The surface this nanobody covers, on a STAS domain-containing protein from Mycobacteriaceae, is made mostly of loops and the strands beside them. It offers small nonpolar side chains to rest against, a few charged ones, and stretches of backbone available for hydrogen bonds.

The target's sequence: MTITPLHGHSRPHARATHSDRLSVSTRSWGPRSARHICIAVRGEVDTVNAKDFAVAVCEAADGHAVVEVDLQALGFLAVDGIAALHAINAQLLRHDVAWSVTPSRAVSRLLTLCDPEGVIPRADAPAEPSAAEPA

The starting nanobody: QVQLVESGGGLVQAGGSLRLSCAASGSYDRIALSGWYRQAPGKQRELVAAIKLRGTLIYADSVKGRFTISRDNAKNTVYLQMNSLKPGDTAVYYCNLMVRLGPYVRHYWGQGTQVTVSS

Predicted starting complex, target first:
């Protein structure tokens, strides 16, 4: 995340090309017909890559029965990223996929502001780890 | 908030049957997934069977045709009928509910019930 003074600041330079490539990593487990996947996304989601973010998550989720999307390492999520989350939700619901998002603090605040009806399913942090819960 | 009470585990000979029950109490907006997981010693917990939000049933390949998941909404209870049991089905079985509470999704787990299948 680049630190930039934004209030009344003169026009920023060519930071428009700053869309870092998203990093998506996955861990799958369980039998083929009942697979779980955790889709961890790192980097930043902005106006330029929000569609790519949605496509990457949906492609990784394909063929899985339960999907966890881990956004704890996502340093920045623009409002377009909220629209991407709604697009993901619509796709996964269409295919009856059970899913949730683990947000960072910043993503959680944005969801509270931009998804006040709570359409995007947020995973709660586990209250207590119990033996054998997936990481 | 939500409590799960599991029952029905035990020791059974190969080829036998058991029926697990998971009664849920408490409050939540809706259930996104009701399911049974199992964990054998030294292995990761794995999904065995589930009922998804729209009623789609999931079964692990290793249990298809032998296990049947069902739900009684009036009793708020999820069942796992386990037929033709094999020693490889030996594990602690855990009930899980994935529920919506406002914007949040929470997993509630039972304490586990042991199923042991002798050869």
């Amino acid at each position: 995340m680049t630190i930039t003074p934004l209030h009344g600041h003169s026009r920023p330079h060519a930071r428009a090309t700053h869309s870092d490539r998203l990093s998506v990593s996955t861990r799958s487990w369980g039998p083929r017909s009942a697979r779980h996947i955790c889709i961890a996304v790192r980097g930043e989601v902005d106006t330029v890559n929000a569609k790519d973010f949605a496509v990457a998550v949906c492609e990784a989720a394909d063929g899985h029965a339960v999907v966890e999307v881990d956004l704890q390492a996502l340093g920045f999520l623009a409002v377009d990223g909220i629209a991407a989350l709604h697009a993901i939700n619509a796709q996964l619901l269409r295919h009856d996929v059970a899913w949730s998002v683990t947000p960072s603090r910043a993503v959680s605040r944005l969801l509270t502001l931009c998804d006040p009806e709570g359409v995007i399913p947020r995973a709660d942090a586990p209250a207590e780890p119990s033996a054998a819960e997936p990481a | 908030q939500v409590q799960l009470v599991e029952s029905g585990g035990g020791l059974v000979q190969a080829g036998g049957s058991l029926r697990l029950s998971c009664a849920a109490s408490g409050s939540y907006d809706r259930i996104a997934l009701s399911g049974w997981y199992r964990q054998a010693p030294g292995k990761q917990r794995e999904l065995v069977a589930a009922i998804k939000l729209r009623g789609t049933l999931i079964y692990a390949d290793s249990v298809k045709g032998r296990f049947t998941i069902s739900r009684d909404n009036a009793k708020n209870t999820v069942y796992l009928q386990m037929n033709s049991l094999k020693p490889g089905d030996t594990a602690v079985y855990y009930c899980n509910l994935m529920v919506r509470l406002g914007p949040y999704v929470r997993h509630y787990w039972g304490q586990g019930t042991q199923v042991t299948v002798s050869s």

Residues are numbered sequentially along each chain, not by an antibody scheme. At the start, the binder's CDR2 loop meets target D96, its CDR3 runs along the target loop from G118 to D124, and its framework lies against target S33, A34 and H36. Every structure here is a model, and every effect on binding is an estimate that no experiment has checked. Each trial makes one or more swaps in the parent sequence, meaning the best design so far, and is judged against it.

The first trial, Y59I in CDR2, is predicted to be harmless, ranking about level with the parent sequence. The tyrosine hydrogen-bonds to target S33 through its backbone, while isoleucine only grazes that serine. Neither the aromatic ring nor this bond seems to count for much, and with nothing gained the swap is not kept.

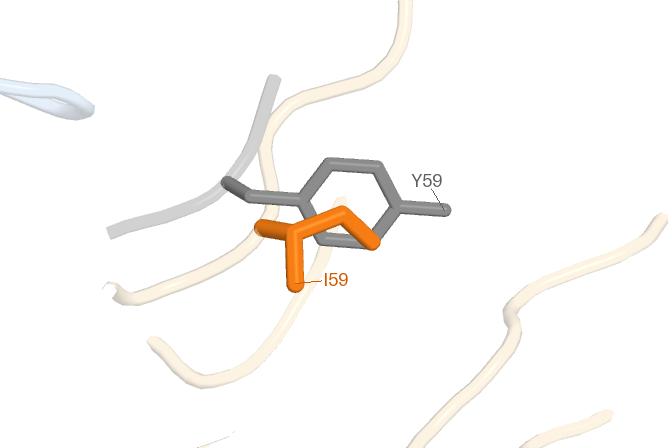
Y59I, with the old side chain in gray and the new one in orange; target residues, blue in the close-ups, are too distant to be drawn here. Only one of the repeated predictions is pictured each time, with dashes for its possible hydrogen bonds; some don't hold up in repeat predictions, and the text doesn't count them.

Trial 2 combines G55N in CDR2 with Y104K and V105Y in CDR3, and ranks far lower. In the parent sequence, G55 brushes target D96, Y104 rests on target R122 and D124, and V105 sits against target S100 and P121 while pairing its backbone with that of R122 and D124. The variant cannot be placed reliably on the target. A bulky tyrosine at 105 might disturb that pairing, but any of the three swaps could be responsible.

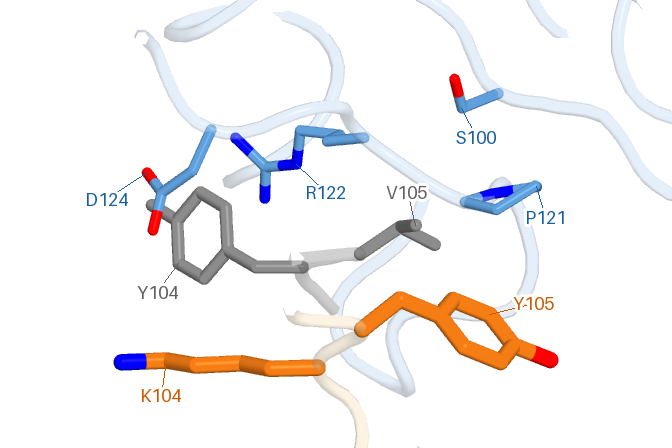
V105Y and Y104K, with the variant laid onto the parent's pose beside target S100, P121, R122 and D124.

With K52I and R54H in CDR2 and V105T in CDR3, predicted binding in trial 3 is far weaker. Binder K52 and R54 both lie against target D96, and they hydrogen-bond to the target backbone at D96 and L93 respectively. The swaps replace both long, positive side chains and put a hydroxyl near target P121. No dependable complex emerges, and the individual effects cannot be separated.

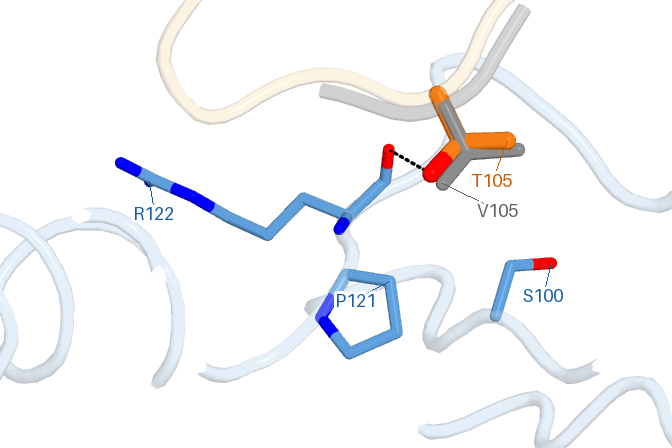
V105T beside target S100, P121 and R122.

Trial 4 makes the single CDR3 swap R100G, which is predicted to be very harmful. The arginine lies across target P121 and hydrogen-bonds to the backbone of target G118. Glycine has no side chain for either job, and the binder's position becomes uncertain. The lost contacts are a likely cause, perhaps along with the extra flexibility that glycine gives a loop.

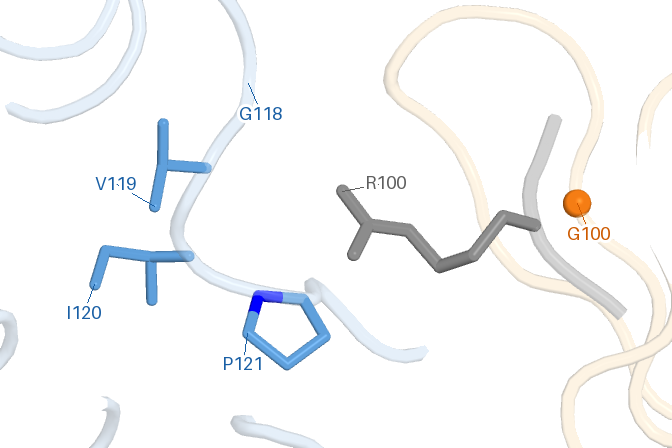
R100G, with the variant superimposed on the parent's pose near target G118, V119, I120 and P121.

Trial 5, K52L in CDR2, ranks far higher. Leucine stays against target D96 but gives up the lysine's hydrogen bond to that residue's backbone. Next door, the backbone of binder L53 gains a hydrogen bond to D96. Binder P103 also comes into contact with target G118, while binder R54 loses its bond to target L93.

A lysine beside an aspartate looks attractive on paper, but the modeled pair forms no salt bridge. A plausible reading is that leucine fills the space without the cost of partly burying a charge, and lets the loop's backbone engage D96. K52L joins the parent sequence.

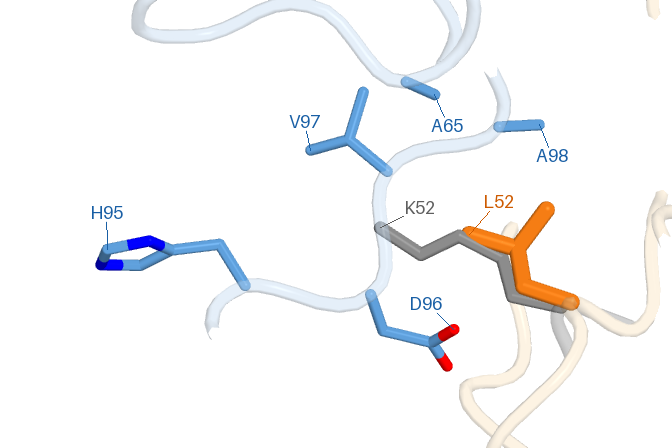
K52L among target A65, H95, D96, V97 and A98.

The neighboring swap L53I, in trial 6, makes predicted binding much weaker. L53 contributes a backbone hydrogen bond to target D96, which isoleucine could in principle make too, yet the variant has no trustworthy bound arrangement. Isoleucine branches right next to the backbone, so it may disfavor the loop shape that this bond requires.

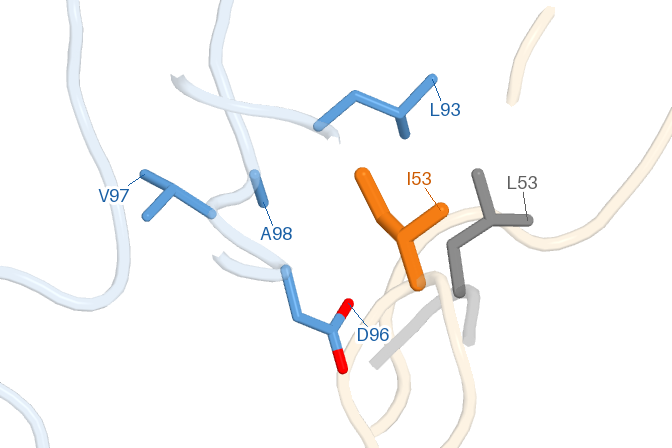
L53I near target L93, D96, V97 and A98.

Trial 7 tries L52N and ranks far below the parent sequence. Where leucine rests on target D96, asparagine leaves the binder without a clear placement. The two side chains are similar in size, which suggests that leucine's nonpolar character matters and that merely removing the original lysine's charge is not enough.

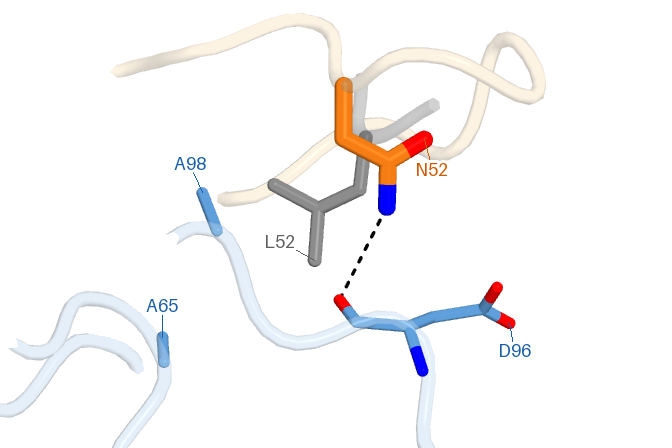
L52N with target A65, D96 and A98.

In trial 8, the CDR3 swap V105A is predicted to be helpful. Alanine keeps the valine's contact with target P121 and its backbone pairing with target R122, but no longer reaches target S100. Binder M98 also loses contact with target A98, as does binder P103 with target G118. These losses do not explain a gain, though a smaller side chain may let the two backbones pair more comfortably. V105A is carried forward alongside K52L.

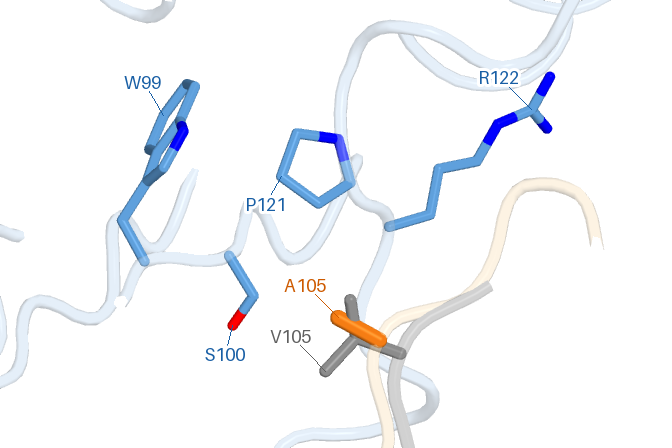
V105A beside target W99, S100, P121 and R122.

Trial 9 brings together R30Y in CDR1, L52K and A105V, and predicted binding is far weaker. Neither residue at binder position 30 has a lasting contact with the target. Lysine regains its bond to the backbone of target D96, valine reaches target S100 again, and binder M98 returns to target A98. Meanwhile, binder L53 and G55 lose their backbone bonds to D96, and binder L33 leaves A98. Undoing both accepted swaps probably accounts for much of the drop, although R30Y may contribute.

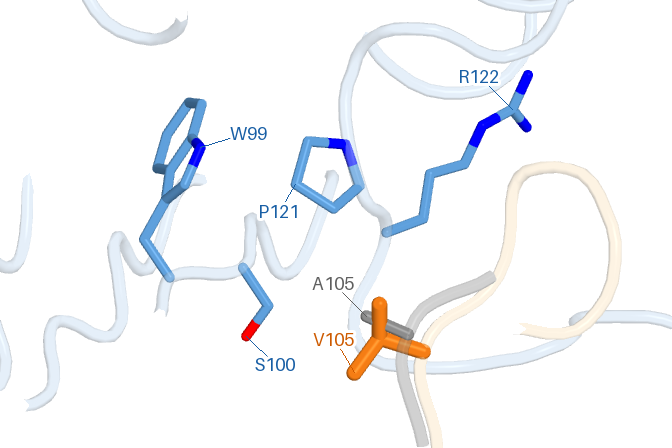
A105V beside target W99, S100, P121 and R122.

R54N, the CDR2 swap of trial 10, ranks far lower. In the current parent sequence, the arginine lies along target D96, bonds to it through its own backbone, and once again reaches the backbone of target L93. The asparagine variant yields no reliable complex. Its side chain is probably too short to cover the same ground, and since the L93 bond comes and goes among well-ranked designs, that bond alone is unlikely to be the explanation.

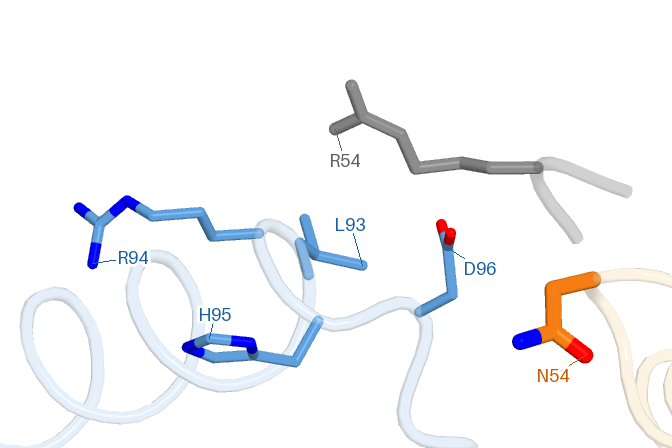
R54N near target L93, R94, H95 and D96.

Trial 11 changes all three CDRs, with A32L, I58V and M98F, and predicted binding is stronger. At binder position 32, alanine has no steady contact and leucine just skims target A98. Valine at 58 rests on target A34 and A65, as isoleucine does. Methionine at 98 meets only target W99, whereas phenylalanine covers target A98 as well. Binder R100 also gains a hydrogen bond to the backbone of target V119.

A broad, flat ring suits the face of a strand, which makes M98F an appealing explanation, but this trial cannot divide the credit. All three swaps enter the parent sequence.

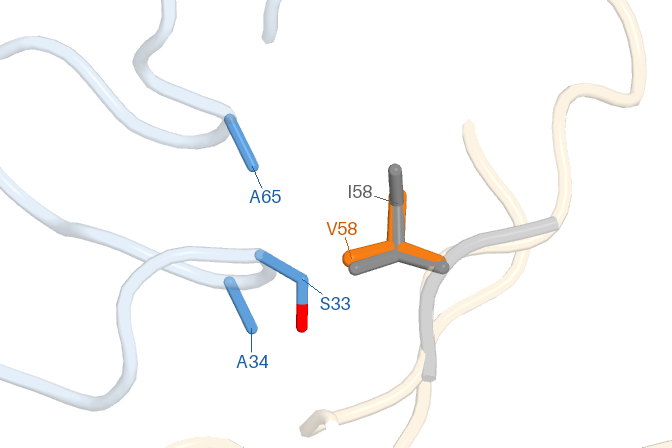
I58V with target S33, A34 and A65.

Trial 12 changes one of those positions alone, with F98L, and is predicted to be very harmful. The phenylalanine spans target A98 and W99, while leucine makes only glancing contact with A98. Being nonpolar is apparently not sufficient here, and the ring's size or shape seems to matter. This supports F98 in the present design, without showing what A32L and I58V add.

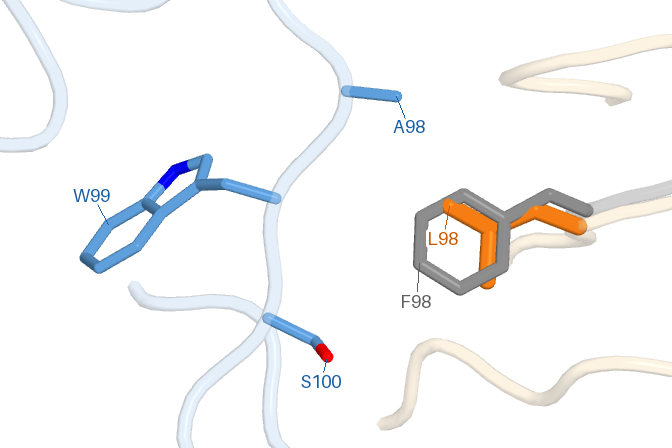
F98L facing target A98, W99 and S100.

The combination of L52I, L53Y and A105S in trial 13 ranks far lower. In the parent sequence, L52 and L53 engage target D96, and A105 sits on target P121 with its backbone paired to target R122. The variant's placement is too uncertain to read new contacts from. Altered branching at 52, a large ring at 53 and a hydroxyl at 105 are all possible causes.

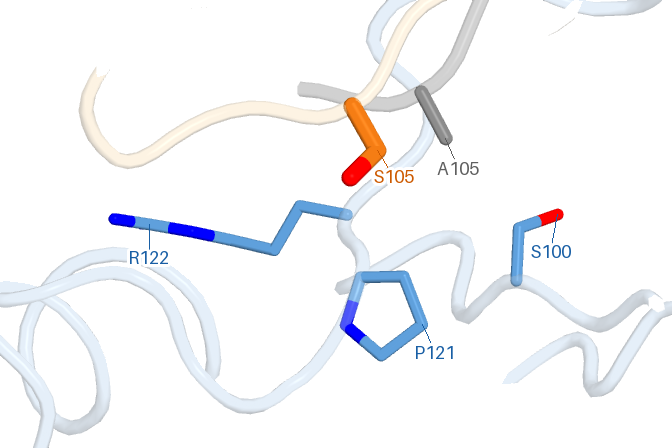
A105S beside target S100, P121 and R122.

Trial 14, L53M, leaves predicted binding essentially unchanged. Methionine makes the same backbone hydrogen bond to target D96 as leucine. Both lack the branch next to the backbone that isoleucine has, which fits the idea that this position mainly supports the loop's shape. The parent sequence keeps its leucine.

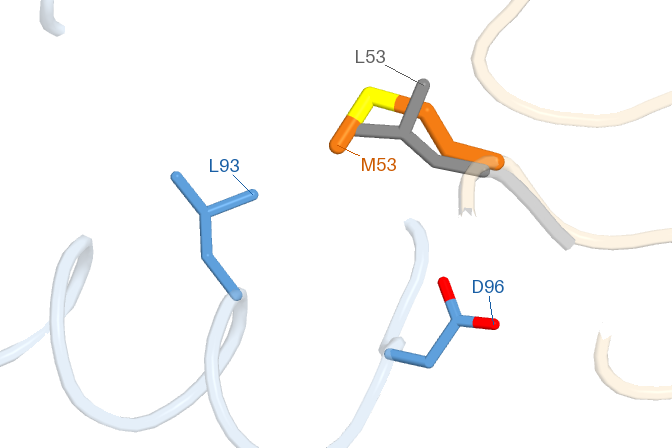
L53M near target L93 and D96.

Trial 15 makes L52K on its own, and predicted binding is weaker. Lysine still lies against target D96, but binder T56 loses both its packing and its backbone bond there, and binder V58 parts from target A65. As in trial 5, the choice at position 52 appears to affect how the rest of CDR2 settles, and leucine stays.

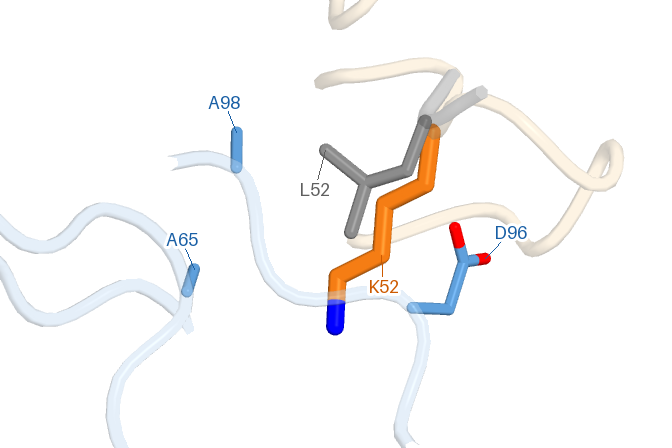
L52K with target A65, D96 and A98.

In trial 16, the CDR3 swap P103A ranks about the same as the parent sequence. Alanine preserves the proline's backbone pairing with target R122, so the ring appears dispensable. Binder R45, in the framework, gains contact with target A132 and E133, including a hydrogen bond to the A132 backbone, with no evident benefit. The swap is not adopted.

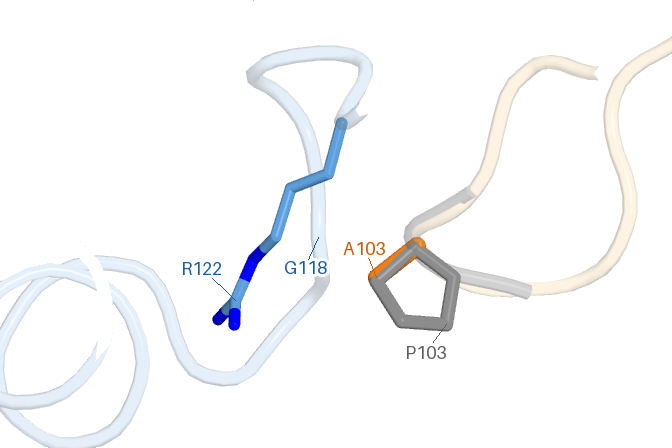
P103A near target G118 and R122.

The best design overall is the one from trial 11. It carries A32L, K52L, I58V, M98F and V105A, ranks far higher than the starting nanobody, and has a confidently modeled interface.

Its sequence: QVQLVESGGGLVQAGGSLRLSCAASGSYDRILLSGWYRQAPGKQRELVAAILLRGTLVYADSVKGRFTISRDNAKNTVYLQMNSLKPGDTAVYYCNLFVRLGPYARHYWGQGTQVTVSS

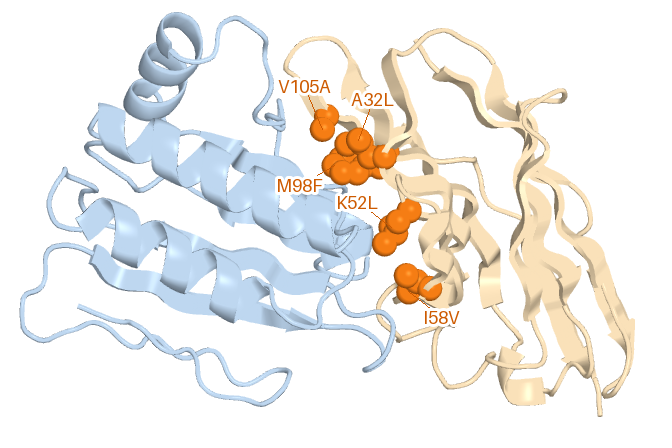
The whole final complex, with the target in pale blue, the binder in pale orange and the side chains that differ from the start as orange spheres.

The predictions favor a binder whose CDR2 wraps around target D96, with the backbone of residues 53 to 56 supplying hydrogen bonds. That arrangement does best with a nonpolar leucine at 52, leucine or methionine at 53, and a long arginine at 54. In CDR3, they favor an aromatic F98 over target A98 and W99, an arginine at 100 reaching the target backbone at G118 and V119, and a small alanine at 105, where the loop pairs with target R122. Binder Y37, L47 and D61 cover the target between R32 and H36, and binder R106 forms a salt bridge with target D124, though no trial varies these residues.

Binder positions 59 and 103 each tolerate the one alternative tried. The changes to avoid, as modeled, are lysine or asparagine at 52, isoleucine at 53, much shorter residues in place of R54 or R100, and leucine in place of the ring at 98. Extra contacts alone do not reliably raise a design's rank, and the predictions appear to favor side chains that let both loops make their backbone hydrogen bonds to the target.